Side-chain substitutions in a minibinder designed against Peptidase M23

The target was Peptidase M23 from Amycolatopsis, possibly a single domain of it.

Target sequence: MSAHFLRKTVAAGAALAAVATGLVATAGTAGATETIDNTCPRLYFCLYYNSNRAGAIATFFNRDANFADDYFAGSGAGRGQVVKNNAASAQNNQTGLEAWVWFNSNFGGAHDVVLRSNWRNLTATYNENASFDWHS

Starting binder sequence: DSKLSEEELQAYVSDVLEVLGVDPKVIKKIMKNSPKNKKLKKLFKKILKEVFKITHGDISPELMSLFEQAVEVVEN

The predicted pose of the binder on its target:
């Protein structure tokens, strides 16, 4: 579900955020809000193909149990490639929650913590990343 | 790792409302009245509780609806 979609929903009466996620996102476009310049949208979690938030981006509003059906978008290296086992750095633009990036699908294995409003290069899950979820 | 501080909760609520497209004047009114208004205090407490419950989880529809309720309190 994209930030644009959430804004429309709020403007139309706001009670609709729930659906959005159905990650949502529009399913055919899960993870699929494309950004103009690989900017991570506010309140989203984002993975980048290369270290230091370089390369193509994948964006997530809510947890994702398996990156195998997600693809890097935007521009730059890695665009169009599958996210699973292929992300090198992350940006957490959520201000209320940490993002945990997991080695295995379904939130298993080693993990890296990406703190609220922060970014990092992945280490335990460098190019070995399969799922992500939110933690308070 | 710890519960959001009051300052962090204030920042979080303001940021979410902005992303949801809420008028900045309404956001300011919510934030200014949150320590004084009974309904807003209760909503902020519920927001904090819902966020703290998130462990291996999602940002829930219930949490999102609390932000909308805060707007409704101020706009009534």
């Amino acid at each position: 579900m994209s930030a644009h979609f959430l804004r429309k929903t709020v403007a139309a009466g706001a009670a609709l955020a729930a659906v959005a996620t159905g990650l949502v996102a529009t399913a055919g476009t899960a993870g699929a809000t494309e950004t103009i310049d690989n900017t991570c949208p506010r309140l989203y979690f984002c993975l980048y193909y290369n270290s230091n938030r370089a390369g193509a981006i994948a964006t997530f509003f809510n947890r994702d149990a398996n990156f195998a059906d997600d693809y890097f978008a935007g521009s730059g290296a890695g665009r169009g490639q599958v996210v699973k086992n292929n992300a090198a750095s992350a940006q957490n633009n959520q201000t209320g929650l940490e993002a945990w990036v997991w080695f295995n699908s379904n939130f298993g294995g080693a993990h890296d913590v990406v703190l609220r409003s922060n970014w990092r290069n992945l280490t335990a899950t460098y190019n070995e990343n399969a799922s992500f979820d939110w933690h308070s | 790792d710890s519960k959001l501080s009051e300052e962090e909760l204030q920042a979080y609520v303001s940021d979410v409302l902005e992303v949801l497209g809420v008028d900045p004047k309404v956001i300011k009114k919510i934030m200014k009245n949150s320590p004084k208004n009974k309904k807003l205090k209760k909503l902020f407490k519920k927001i904090l509780k819902e966020v703290f419950k998130i462990t291996h989880g999602d940002i829930s529809p219930e949490l999102m609806s609390l932000f909308e309720q805060a707007v409704e309190v101020v706009e009534n």

All structures and outcomes described here were predicted by computation, and none was measured in an experiment.

The first variant combined p.Phe52Pro in the binder's third helix with p.Met64Lys in its fourth, and was inferior to the starting design by the score. The backbone of Phe52 had formed a hydrogen bond with the target's Ser136, while Met64 had no consistent contact. The variant could not be placed reliably on the target. Proline may have distorted the helix, but the two substitutions could not be judged separately.

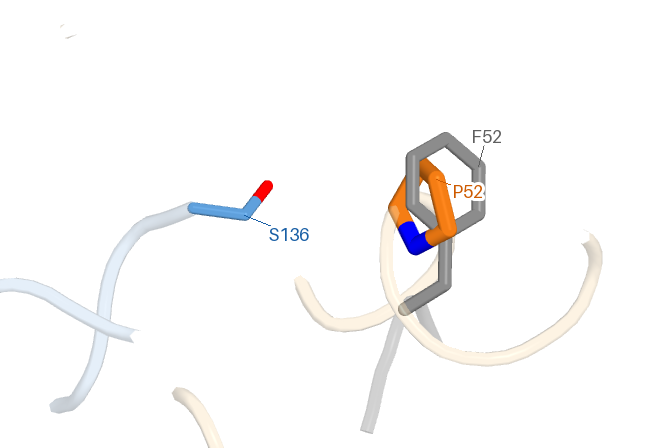
The p.Phe52Pro substitution near Ser136, with the old side chain in gray, the new one in orange and the target in blue. Here and below, any dashes link polar atoms that lie close in one sampled model; the text goes by what most predictions agree on, which may be fewer bonds.

Next, p.Ser2Arg, in the binder's N-terminal loop, was predicted to be deleterious. Ser2 had only grazed the target's Arg116, and the variant's binding mode was uncertain. A second positive charge near that arginine might be repelled, although so faint an original contact explained little.

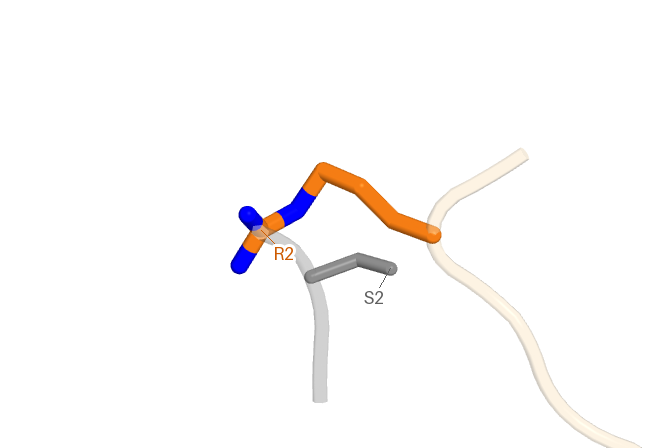
The p.Ser2Arg variant laid onto the earlier pose, with no target residue close enough to be drawn.

With p.Leu4Ile, in the same loop, the modelled interaction got weaker. Leu4 had rested against Gly96 and Arg116 of the target, whereas the isoleucine variant found no dependable position. The two side chains are equally large, but isoleucine branches closer to the backbone, which suggested that shape mattered here as well as hydrophobicity.

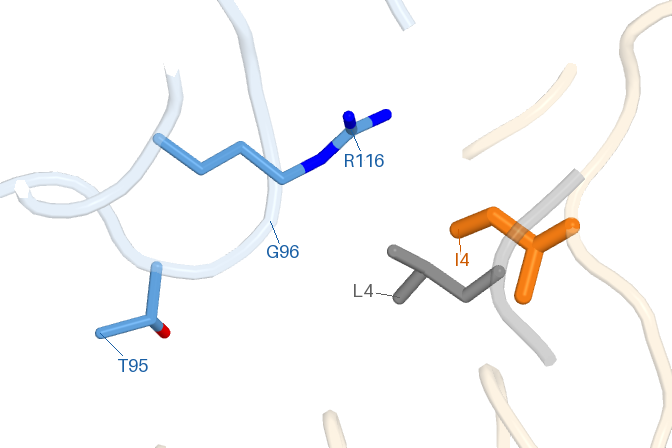
The p.Leu4Ile substitution with target residues Thr95, Gly96 and Arg116.

The substitution p.Thr55Pro, in the loop after the binder's third helix, was predicted to destabilize the complex. Thr55 had lain against the target's His135, amid binder residues that made backbone hydrogen bonds to the target. No trustworthy arrangement emerged with proline, whose ring may have restricted the shape of this loop. The starting design remained the best design so far.

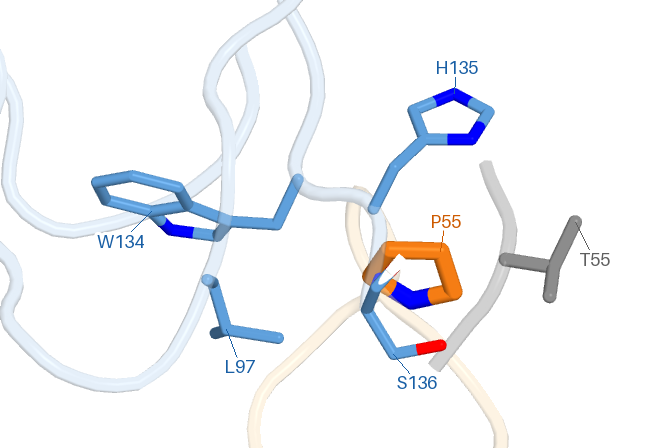
The p.Thr55Pro variant laid onto the earlier pose, with target residues Leu97, Trp134, His135 and Ser136.

A variant carrying p.Leu20Lys in the first helix and p.Phe52Asp in the third was far superior by the score. Position 20 had no lasting target contact before or after, and Asp52 kept the backbone hydrogen bond to the target's Ser136. Elsewhere, the binder's Asp15 gained a hydrogen bond to the target's Thr95.

These contacts hardly explained so large a change. Replacing hydrophobic side chains with charged ones may have altered how the binder's helices settled, but neither substitution could be credited alone. Both were carried forward.

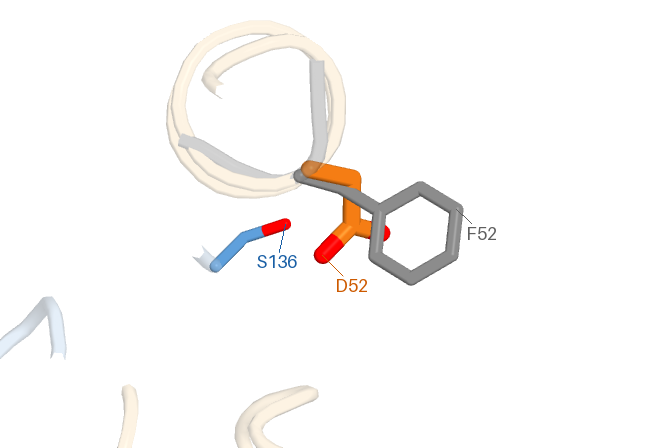
The p.Phe52Asp substitution with the target's Ser136.

On this new background, p.Val51Ile in the third helix weakened the modelled interaction. Valine and isoleucine alike only brushed Gly96, Leu97 and Ser136 of the target. The extra carbon brought no firmer packing, and the contacts gave no clear reason for the decline. Val51 was retained.

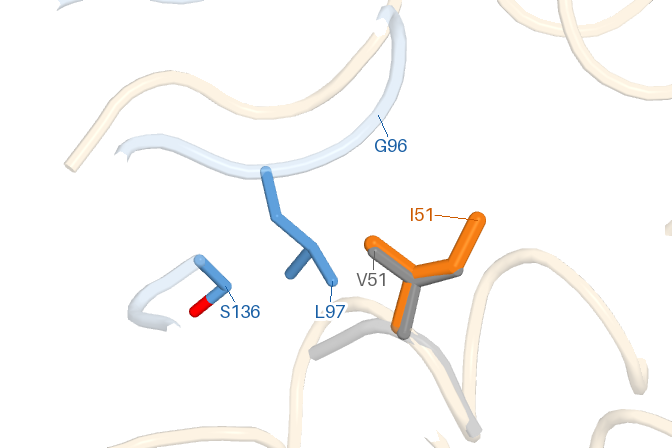
The p.Val51Ile substitution with target residues Gly96, Leu97 and Ser136.

In the first helix, p.Asp15Glu was predicted to be beneficial. Asp15 had formed a salt bridge with the target's Arg42 and a hydrogen bond with Thr95. Glu15 kept the salt bridge and, in place of the hydrogen bond, nestled against the target's Leu43 and Thr95. Its additional methylene group probably supplied packing surface while the negative charge still reached the arginine. This variant became the best design so far.

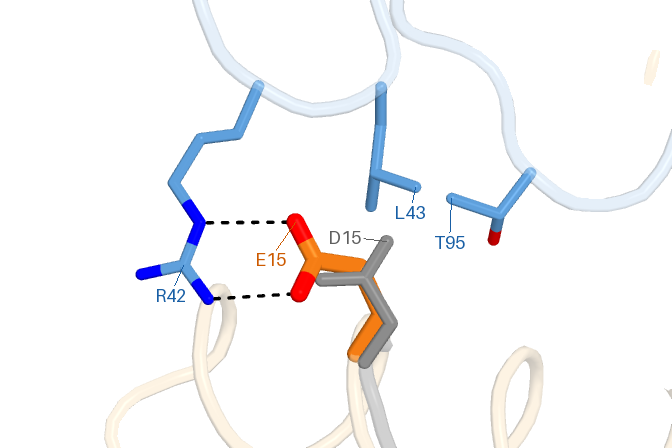
The p.Asp15Glu substitution with target residues Arg42, Leu43 and Thr95.

Back in the N-terminal loop, p.Leu4Gly made the modelled interaction much weaker. Glycine removed the side chain that had covered the target's Gly96 and Arg116, and the binder's placement became uncertain. Together with the isoleucine result, this suggested that the site needed both the bulk and the particular shape of leucine. Added backbone flexibility may also have contributed.

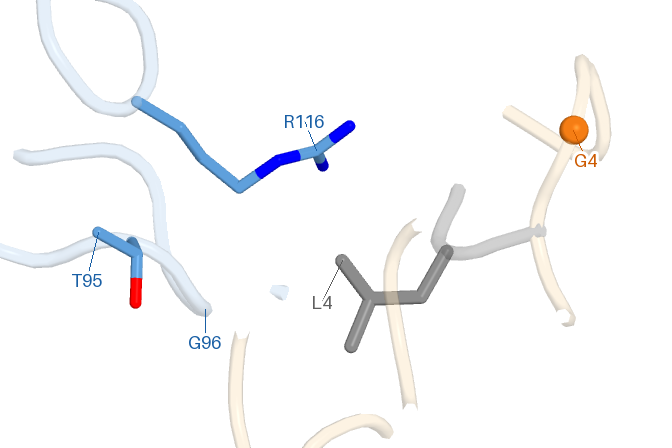
The p.Leu4Gly variant laid onto the earlier pose, with target residues Thr95, Gly96 and Arg116.

The charge reversal p.Glu15Lys was predicted to destabilize the complex severely. Glu15 had paired with the target's Arg42 and leaned on Leu43 and Thr95, but the lysine variant gave no credible complex. Lysine also has methylene groups available for packing, so the likely problem was its positive charge, which would replace attraction to Arg42 with repulsion. Glu15 stayed.

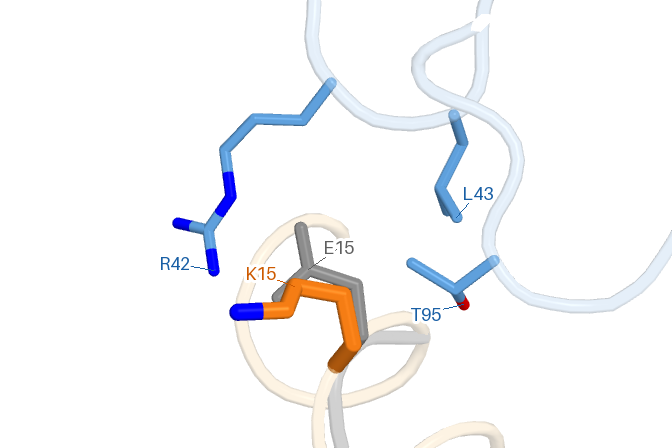
The p.Glu15Lys variant laid onto the earlier pose, with target residues Arg42, Leu43 and Thr95.

With p.Lys3Ala in the N-terminal loop, the modelled interaction got stronger. Lys3 had barely reached the target's Arg116, whereas Ala3 made a backbone hydrogen bond to it and sat against Ser136. A small, uncharged side chain plausibly let the loop approach more closely.

Some contacts disappeared elsewhere. The binder's Val51 lost its marginal packing with Leu97, and its His56 lost both a backbone hydrogen bond with Trp134 and a hydrogen bond to His135. The net prediction was nevertheless favorable, and Ala3 joined the best design so far.

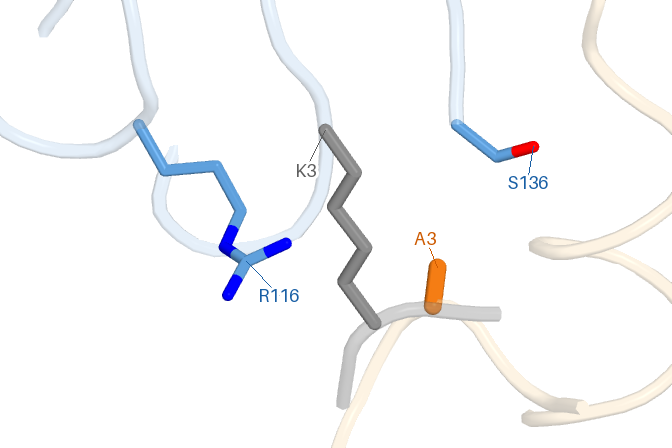
The p.Lys3Ala substitution, with the old binder laid onto the new pose beside target residues Arg116 and Ser136.

A variant carrying p.Tyr12Phe and p.Glu15Tyr, both in the first helix, was far inferior by the score. Tyr12 had lain over the target's Thr95 and Gly96, and Glu15 had supplied a salt bridge to Arg42. No reliable binding mode was found afterwards. Losing the acid at position 15 was a plausible cause, consistent with the lysine result, but the missing hydroxyl at position 12 could also have mattered.

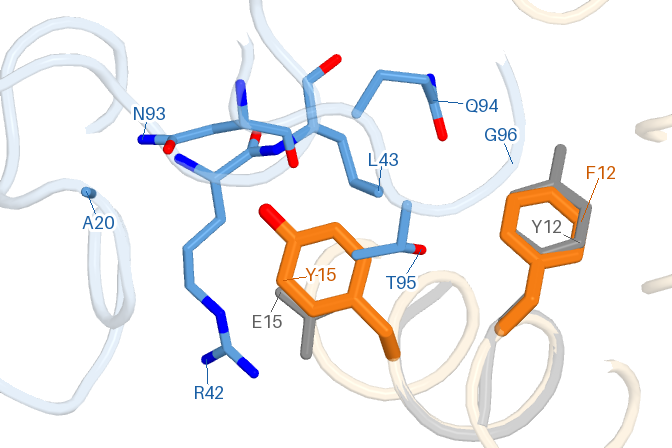
The variant with p.Tyr12Phe and p.Glu15Tyr laid onto the earlier pose, with target residues including Arg42, Leu43, Thr95 and Gly96.

In the same helix, p.Val16Pro was predicted to be strongly deleterious. Val16 had made a hydrophobic contact with the target's Leu43, and the proline variant could not be positioned with any certainty. Proline lacks the amide hydrogen that a helix uses for its internal hydrogen bonds, so it may have bent the segment that also carried Tyr12, Glu15, Glu18 and Val19 to the target.

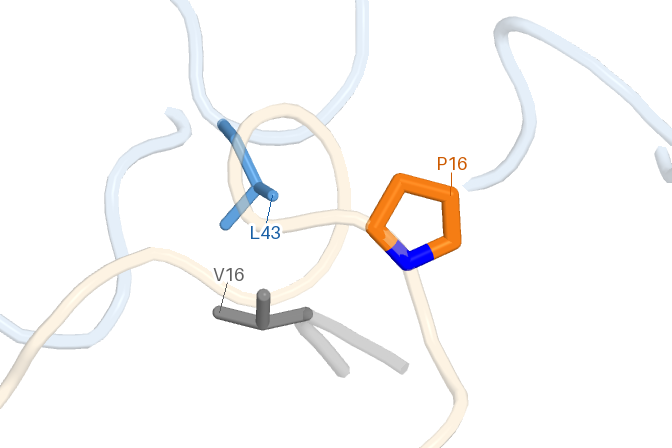
The p.Val16Pro variant laid onto the earlier pose, with the target's Leu43.

The substitution p.Thr55Pro was then tried on the updated binder, and the modelled interaction became much weaker. By this stage the backbone of Thr55 was hydrogen bonded to the target's His135. With proline, the arrangement of the complex was again uncertain. The same direction of effect on two backgrounds supported the inference that this loop needed a backbone conformation or hydrogen bonding that proline could not provide.

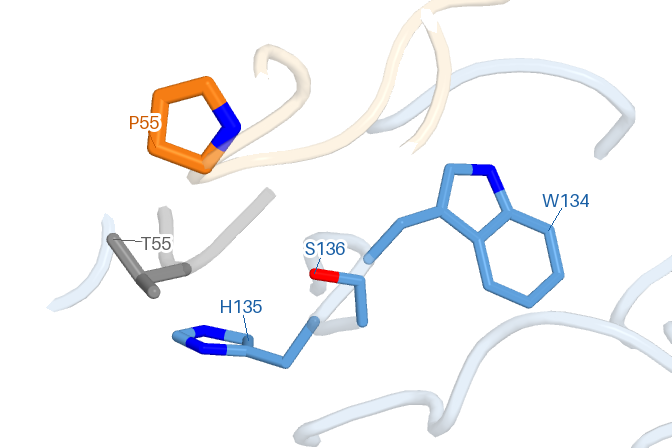
The p.Thr55Pro substitution with target residues Trp134, His135 and Ser136.

At the N-terminal end, p.Ala3Tyr was inferior by the score. Ala3 had offered a backbone hydrogen bond to the target's Arg116 and a close contact with Ser136, while Tyr3 had no persistent contact with the target. Because tyrosine is uncharged and lysine had also fared worse than alanine, small size seemed the simplest explanation for the preference. Ala3 was kept.

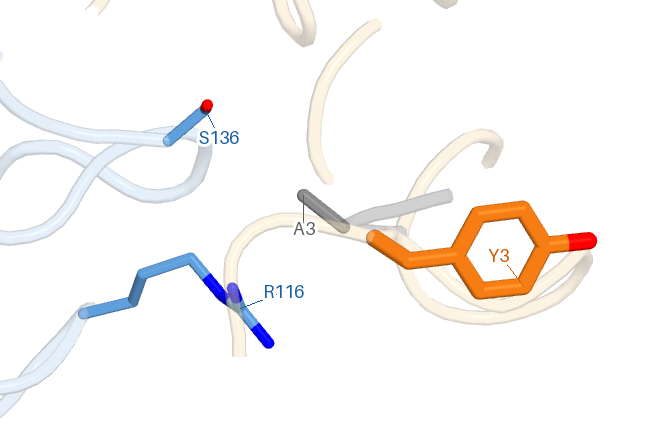
The p.Ala3Tyr substitution with target residues Arg116 and Ser136.

In the loop leading to the binder's fourth helix, p.Ile59Tyr was predicted to destabilize the complex greatly. Ile59 had fitted against the target's Phe61, Leu97 and Trp134, with its backbone hydrogen bonded to Asn62. The tyrosine variant had no convincing placement. Its large ring and polar hydroxyl were probably a poor match for this hydrophobic patch.

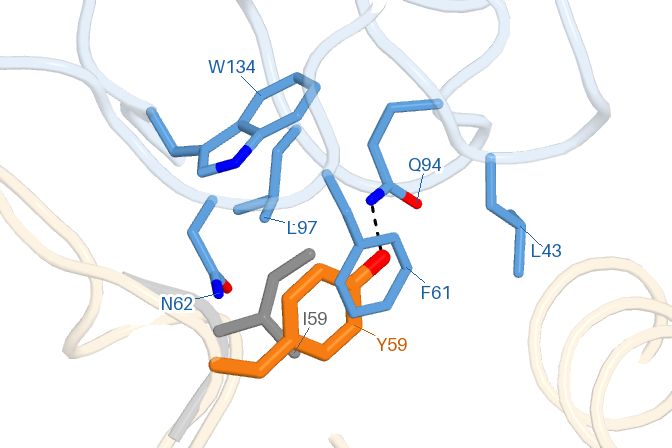
The p.Ile59Tyr substitution with target residues including Phe61, Asn62, Leu97 and Trp134.

At the same position, p.Ile59Leu was far inferior by the score. Leu59 still touched the target's Phe61, Leu97 and Trp134 and kept the backbone hydrogen bond to Asn62, and the binder's Glu18 gained packing against Arg42. The contacts therefore did not account for the result. Isoleucine's branching may have suited the patch or the loop better than either replacement, a reminder that touching the same residues need not mean fitting equally well.

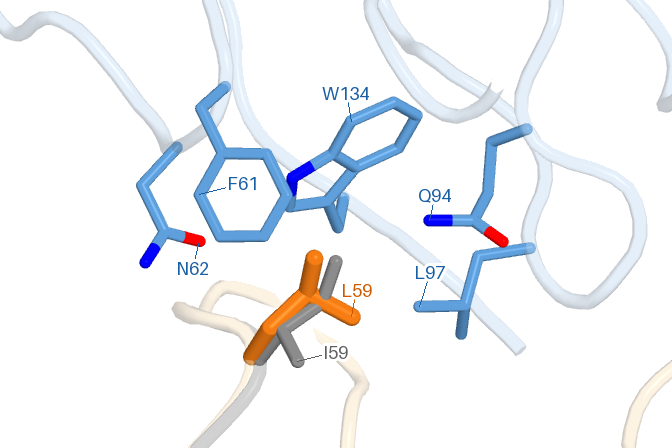
The p.Ile59Leu substitution with target residues including Phe61, Asn62, Leu97 and Trp134.

The best design overall carried p.Lys3Ala, p.Asp15Glu, p.Leu20Lys and p.Phe52Asp. It was far superior to the starting design by the score, and its interface was predicted with confidence.

Final binder sequence: DSALSEEELQAYVSEVLEVKGVDPKVIKKIMKNSPKNKKLKKLFKKILKEVDKITHGDISPELMSLFEQAVEVVEN

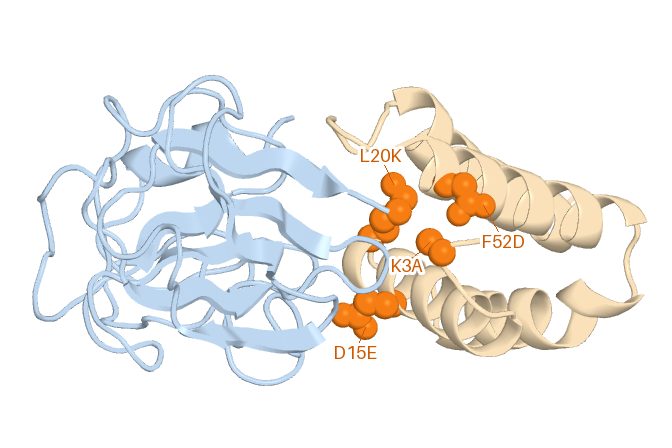
The final complex, with the target in pale blue, the binder in pale orange and the side chains that differ from the start as orange spheres.

Around the target's Arg42 and Leu43, the predictions favored an unbroken binder helix presenting acidic and hydrophobic side chains. Glu15 and Glu18 paired with Arg42, Val16 and Val19 met Leu43, and Tyr12 covered Thr95 and Gly96. At position 15, glutamate was preferred to aspartate and strongly preferred to lysine. Near the target's Arg116, the predictions favored a small residue at binder position 3 and leucine at position 4, while Glu8 supplied a salt bridge.

Along the target's Trp134, His135 and Ser136, the modelled interface relied on backbone hydrogen bonds from binder residues Asp52, Ile54, Thr55 and Gly57. Beside them, the binder's His56 and Asp58 engaged the target's Arg63, the latter through a salt bridge, and Ile59 was the preferred partner for Phe61, Leu97 and Trp134. Several of these binder residues, including Glu8, Glu18 and Asp58, were never varied, so their roles rested on modelled contacts alone. Lys20 and Asp52 were favored only as a pair.

The predictions argued against proline at binder positions 16 and 55, positive charge facing the target's Arg42 and perhaps Arg116, and bulky side chains at positions 3 and 59. They also disfavored seemingly mild exchanges among leucine, isoleucine and valine at positions 4, 51 and 59, where the original side chains fared best.